The binder covers a surface of loops and short helical stretches, where exposed aromatic and proline side chains sit among charged and polar groups. The target is the probable nicotinate-nucleotide adenylyltransferase of Campylobacter jejuni subsp. jejuni serotype O:6. All structures and binding outcomes here come from a model, and none has been measured.

Target sequence: MKIALFGGSFDPPHNGHNSVVLEALEKLDIDKLIIMPTYINPFKQSFSADEKQRFLWVKKLWGHLPKVEICDFETKQKRPVPSIESVKYLYKLYNPSKFYLLIGADHLEKLHLWHDFEKLNSLVEFVIANRNDIEIPKNFKDLKTDKKIASSFIRNTLNTNEVCEEIKDEVKKYYEKLQKN

Starting minibinder, 93 residues: NKEKAIEKAVDKLLEQQKLFSDDRDEALKALKSENGPVIAAERLSEYPDFSEEMIDEYFDNLEEIAKLLGKGYKEQKKEIEKYRKEAKKKAKQ

The predicted pose of the binder on its target:
């Protein structure tokens, strides 16, 4: 079984994330794409959505797609979870012959600082989600997303234009309610 | 320079973020704020099930950020160490 892992906060999920999902399903030779929301940003602001809400949004957007599974491993830990821990969990669960780990291009410079990086690098092939403005070393496979969308911009401005249509109204209402309190 | 050193220390703390680390600017602002490293230490001390190794890694980074910020470092270090001990106590429960 060949798998890919797409981790992130999804706070909220947006069209940039959706582009990565669709590109991975089209271009990677995989049997399963695992979408795994993080538990929490340890520096959570008053306007961050909790893990239950982010999981529901992710499931609503992508839970019905063929080959996609929404995984609650990290959210169930109720703490920050390093990537190596999630990768080891998925090895036990699927025993994959190929494991792609999707990361944003902005992590490349600091990737070697990730917890237990040498072991992680031995277990996965990194696949880069490129926002078109970052030069990617030739040894990396990339997935092109042509949108520069930040979840923090959506939260701070309540501008939901780049939020996926299925959840756009509820995302706006959710963060409006957080701002008032 | 000092600003780049702070950003590197923050990026090390954000390694748990995977794709689209959208909170980087907010985390940087929070950690640079008055008492920011101490507030982060308190929040981290509340999480269950950290290993002692992970606790030491996170708290060493917070102390480095406080040191790089400079103002009130001696007092902030004492508070960060208090929360480190609390986190380790919880890890044994």

Each trial edits the parent, meaning the best design so far, and is compared with it. Edits are always in the binder, and target residues are marked as such.

Trial 1 is L14Y + Q17S + E26D. In helix 1, L14 rests on target F43 and Q17 has no steady partner. In helix 2, E26 makes a salt bridge to target R155 and a hydrogen bond to target N156. The variant comes out behind in the prediction and cannot be placed reliably, so contacts cannot explain why.

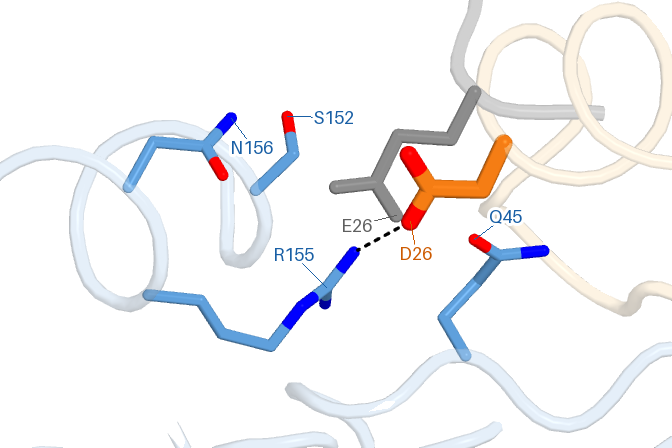
E26D near target Q45, S152, R155 and N156, with the old side chain gray, the new one orange and target residues blue. In every panel, a dashed line is a polar contact in that particular model; the text goes by what most predictions agree on, which may be fewer bonds.

Trial 2 changes three loop residues: F20Y + Y47N + D49G. F20 grazes target H107, Y47 lies across target Y39, I40, P42, R79 and P80, and the D49 backbone hydrogen-bonds to target R79. The prediction puts it about level with the parent, which stays. N47 keeps only glancing contact, G49 preserves the backbone bond, and Y20 hydrogen-bonds to the backbone of target G7 and G8. A gain at 20 may offset a loss at 47.

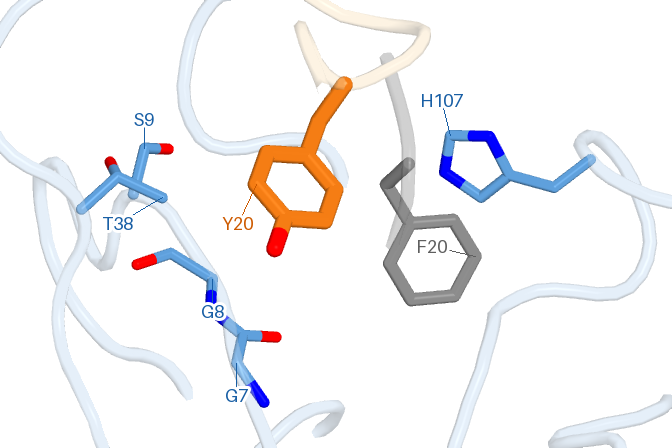
F20Y near target G7, G8, T38 and H107, with the old binder overlaid on the new pose.

Trial 3 is Q16L + D22V + Y47N. Q16 brushes target P82, D22 in helix 2 touches target A150 and hydrogen-bonds to target S151 and S152, and Y47 covers the patch around target P42. This one comes out far behind in the prediction, with no dependable pose. Removing a polar anchor and a packing ring together may be too much.

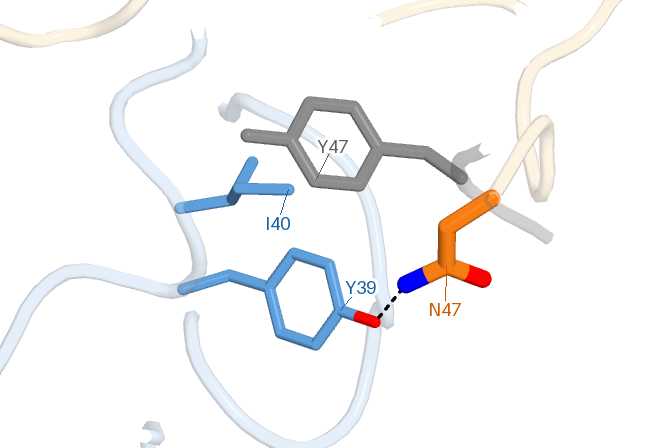
Y47N near target Y39 and I40, with the old binder overlaid on the new pose.

Trial 4 is E15A + F20E + F50V. E15 in helix 1 leans on target W114, F20 skims target H107, and loop residue F50 sits against target R79 and P80. It comes out ahead in the prediction and becomes the parent. A15 meets target L113, V50 keeps target R79, and E20 lies loosely near target H17, D106 and S151. Binder Q17 now reaches target F43, and K18 bonds to the backbone of target V81. The edits may let the binder settle better, though none can be credited alone.

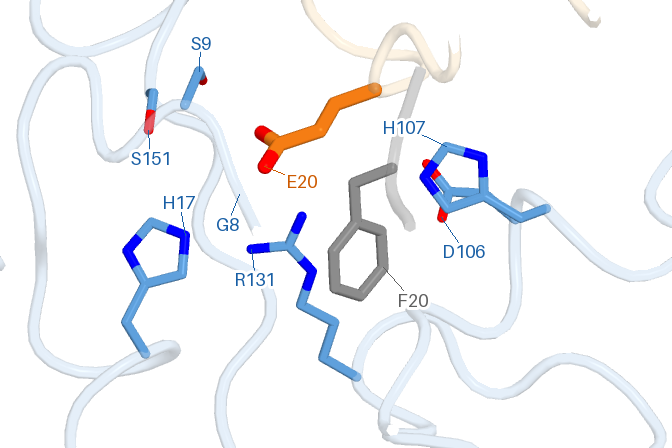
F20E near target H17, D106, H107 and S151, with the old binder overlaid on the new pose.

Trial 5, Q17E + E20M + Y47N, replaces the glutamine on target F43, the loosely held glutamate, and the tyrosine on target Y39, P42, R79 and P80. In the prediction it comes out behind. E17 touches target P42, F43 and P80, while M20 and N47 make only faint contact. A charge against that nonpolar patch and the missing ring are both plausible costs.

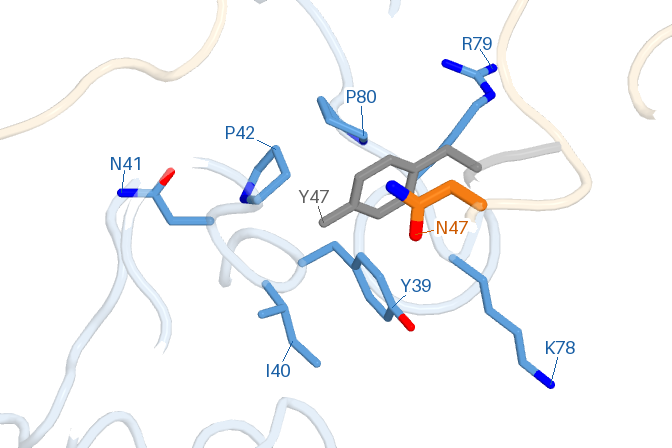
Y47N beside target Y39, P42, K78, R79 and P80.

Trial 6 is Q16L + Y47W + P48Q. Q16 has no steady contact, Y47 spans target Y39, P42, R79 and P80, and neighboring P48 skims target Q77 through R79. The design comes out behind its parent in the prediction. L16 and Q48 gain nothing. W47 keeps most of the tyrosine's partners but loses target Y39, and binder L14 leaves target F43. The bulkier ring may fit less well, despite being aromatic.

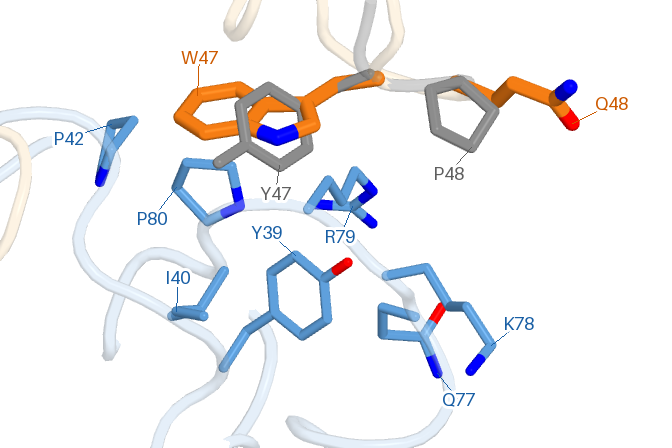
Y47W + P48Q beside target Y39, P42 and Q77 through P80.

Trial 7 is Q17E + Y47N + K74E. Q17 rests on target F43, Y47 on the patch around target P42, and binder K74 in helix 5 has no steady partner. The prediction has it coming out behind. E17 hydrogen-bonds to target N41 and N47 to target Y39, but binder L31 loses target F43. The new polar bonds apparently do not repay the lost packing.

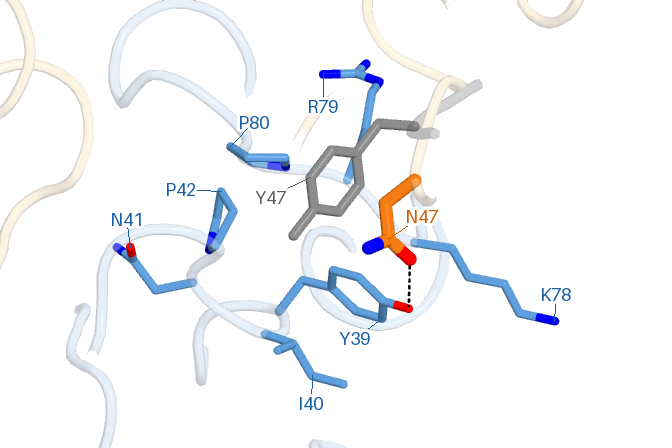
Y47N among target Y39, N41, P42, R79 and P80.

Trial 8 is D11E + R43L + Y47N. D11 in helix 1 forms a salt bridge with target K110, binder R43 in helix 3 bonds to the backbone of target P42, and Y47 lies on that same proline. This set comes out behind in the prediction. E11 touches the lysine without the salt bridge, while L43 and N47 hardly reach the target. All three positions give something up, so any could contribute.

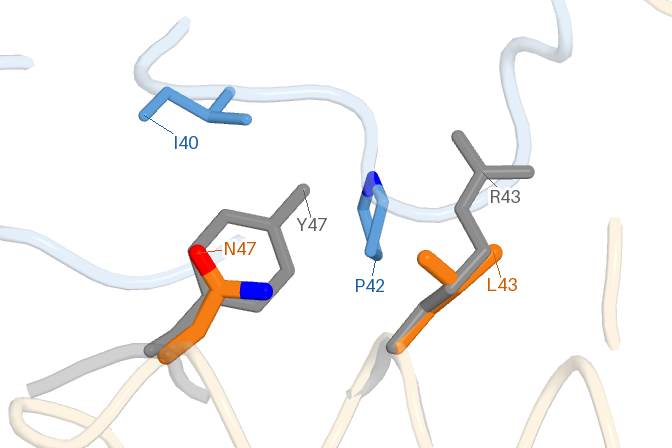
Y47N + R43L near target I40 and P42, with the old binder overlaid on the new pose.

Trial 9 is L19Q + E20L + D49W, all in loops. L19 leans on target N41, E20 grazes target H17, D106 and S151, and D49 makes its backbone bond to target R79. It probably comes out behind in the prediction, and the parent stays. Q19 hydrogen-bonds to target N41, and both Q19 and L20 bond to target H107 through their backbones. W49 trades its bond for contact with target P80. Binder L14 and Q17 both slip off target F43, which might outweigh the gains.

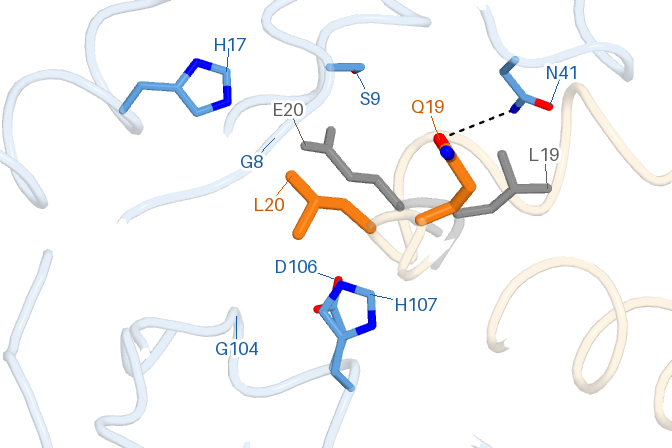
E20L + L19Q near target H17, N41, D106 and H107.

Trial 10 is R43F + Y47N + M54I. R43 and Y47 both engage target P42, and M54 in helix 4 rests on target H115. The predicted result falls behind the parent. The new phenylalanine covers much of the tyrosine's old patch, N47 shifts to target K78, and I54 meets target P82, E85 and H115. A ring supplied from position 43 may be no substitute for the tyrosine plus the arginine's hydrogen bond.

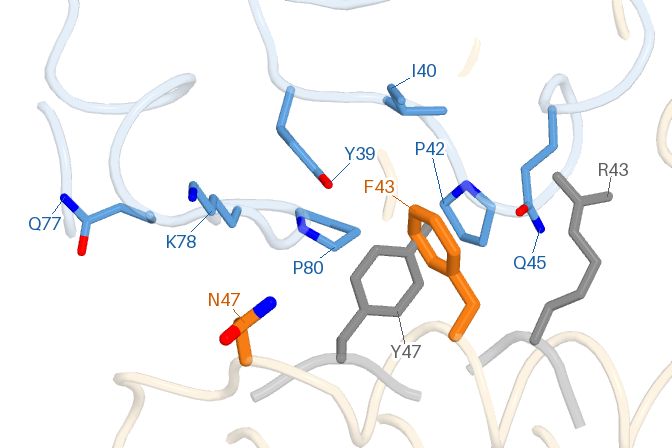
R43F + Y47N beside target Y39, I40, P42, Q45, K78 and P80.

Trial 11 is Q17F + Y58F. Q17 lies against target F43, and Y58 in helix 4 just brushes target P80. The pair comes out far ahead in the prediction and is carried forward. F17 nestles against target P42, F43 and P80, and binder Q16 gains a bond to the backbone of target L113. F58 has no steady contact, so F17 is the likelier cause, although it is not tested alone. Glutamate reaches the same residues in trial 5, but a flat nonpolar ring should suit prolines and a phenylalanine much better.

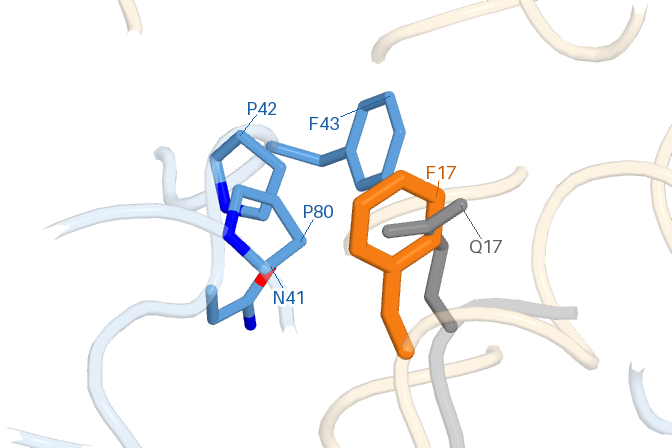
Q17F beside target N41, P42, F43 and P80.

Trial 12 is F17I + S21H + Y47D. F17 and Y47 share target P42 and P80, while S21 in helix 2 hydrogen-bonds to target D106 through both backbone and side chain. In the prediction this comes out far behind. No trustworthy pose emerges, so blaming the lost rings or the lost serine is only an inference.

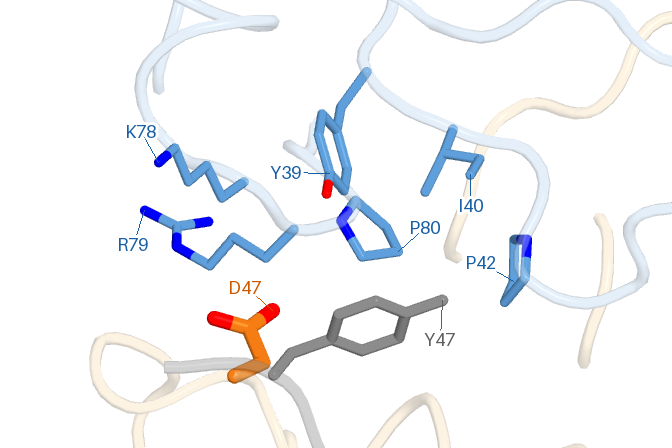
Y47D near target Y39, I40, P42, R79 and P80.

Trial 13 is Q16A + D23Q + P48Q. Q16 bonds to the backbone of target L113 and H115, D23 in helix 2 pairs with target R155, and P48 skims target Q77 through R79. It comes out behind by a wide margin in the prediction. A16 cannot make the side-chain bonds, Q23 hydrogen-bonds to target S9 but has no salt bridge, and Q48 stays peripheral. Binder L44 and Y47 also lose target P42. The missing bonds at 16 and the missing charge at 23 are both reasonable suspects.

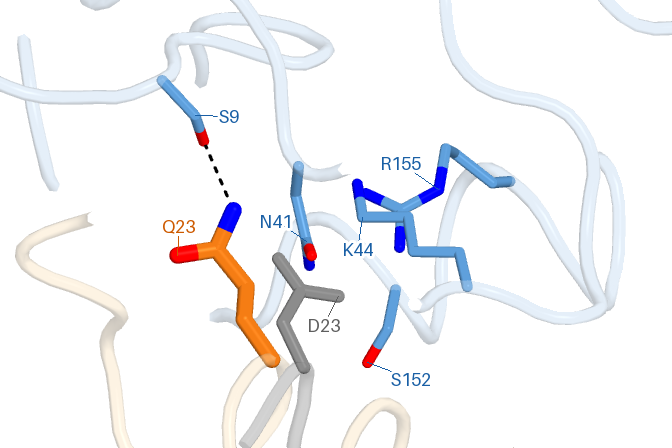
D23Q near target S9, N41, K44, S152 and R155.

Trial 14 is D23E + A30F + E57K. D23 has its salt bridge to target R155, A30 farther along helix 2 touches target Q45, and E57 in helix 4 hydrogen-bonds to target H115. The variant comes out ahead in the prediction and takes over as parent. E23 bonds to target S9 and pairs with target K44, while binder E26 picks up target R155. F30 joins the cluster around target F43, and K57 only grazes the histidine. Better charge pairing and extra nonpolar packing could each outweigh the bond lost at 57.

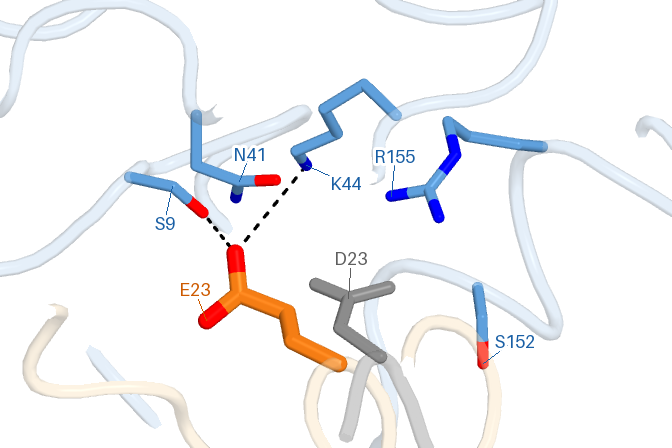
D23E near target S9, N41, K44, S152 and R155.

Trial 15 is K18H + L19H + L44F. Loop residue K18 pairs with target E74 and bonds to the backbone of target V81. L19 lightly touches target N41, F43 and H107, and L44 in helix 3 sits on target P42. The prediction is roughly a tie, so the parent stays. H18 hydrogen-bonds to target E74 and V81, and H19 engages target H107. F44 hardly meets the proline, and binder F17 loses target F43. Gains and losses seem to cancel.

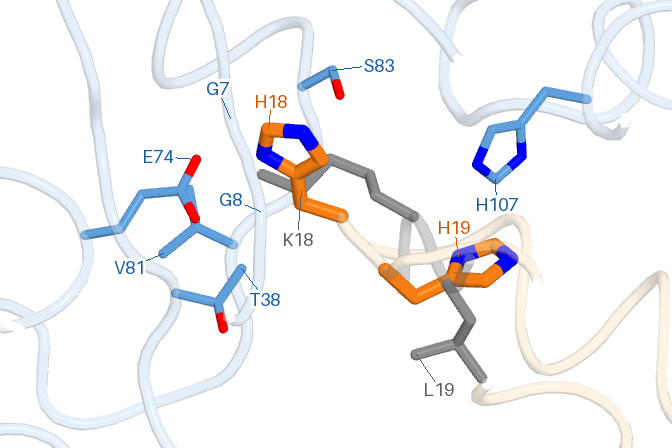
K18H + L19H near target G7, T38, E74, V81 and H107.

Trial 16 is D22S + D49Q. D22 touches target A150 and hydrogen-bonds to target S151 and S152, and the D49 backbone bonds to target R79. These edits come out behind in the prediction. Q49 keeps the backbone bond, but S22 bonds only to target S152. Aspartate is well suited to accepting bonds from exposed backbone amides at the start of a helix, so its loss is the likelier cost.

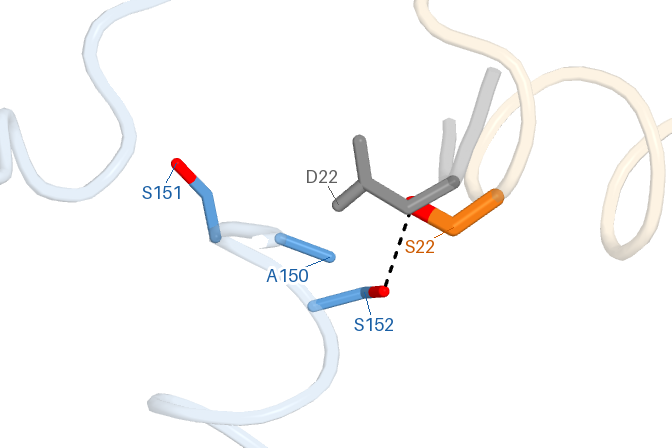
D22S beside target A150, S151 and S152.

The best design overall is that of trial 14, which comes out far ahead of the start in the prediction and has a confidently modelled interface. It carries E15A + Q17F + F20E + D23E + A30F + F50V + E57K + Y58F.

Final sequence: NKEKAIEKAVDKLLAQFKLESDERDEALKFLKSENGPVIAAERLSEYPDVSEEMIDKFFDNLEEIAKLLGKGYKEQKKEIEKYRKEAKKKAKQ

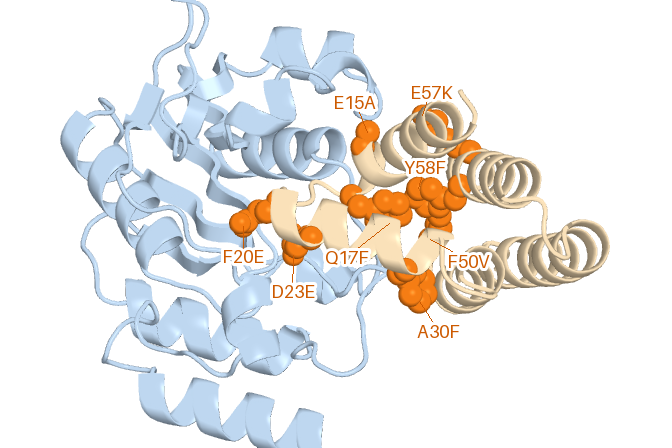
The whole final complex, with the target pale blue, the binder pale orange and side chains that differ from the start as orange spheres.

The predictions favor a binder that wraps target P42, F43 and P80 in nonpolar side chains: phenylalanine at 17 and 30, leucine at 13, 14, 31 and 44, and tyrosine at 47. No variant replacing that tyrosine comes out ahead, though it is never changed alone and one such variant ties.

Around this core, they favor matched polar groups. Binder D22 serves target S151 and S152, and acids at 11, 23 and 26 face target K110, K44 and R155. Binder S21 bonds to target D106, lysine or perhaps histidine at 18 meets target E74, and binder Q16 and R43 donate hydrogen bonds to the target backbone. Position 49 bonds through its own backbone, a contact that survives glycine and glutamine but not tryptophan.

With the caution that every edit comes in a group, the predictions argue against a charge at 17, small polar residues or tryptophan at 47, neutral residues at 22 or 23, and nonpolar ones at 16 or 43. They also disfavor extra hydrogen bonds that come at the expense of packing around target F43.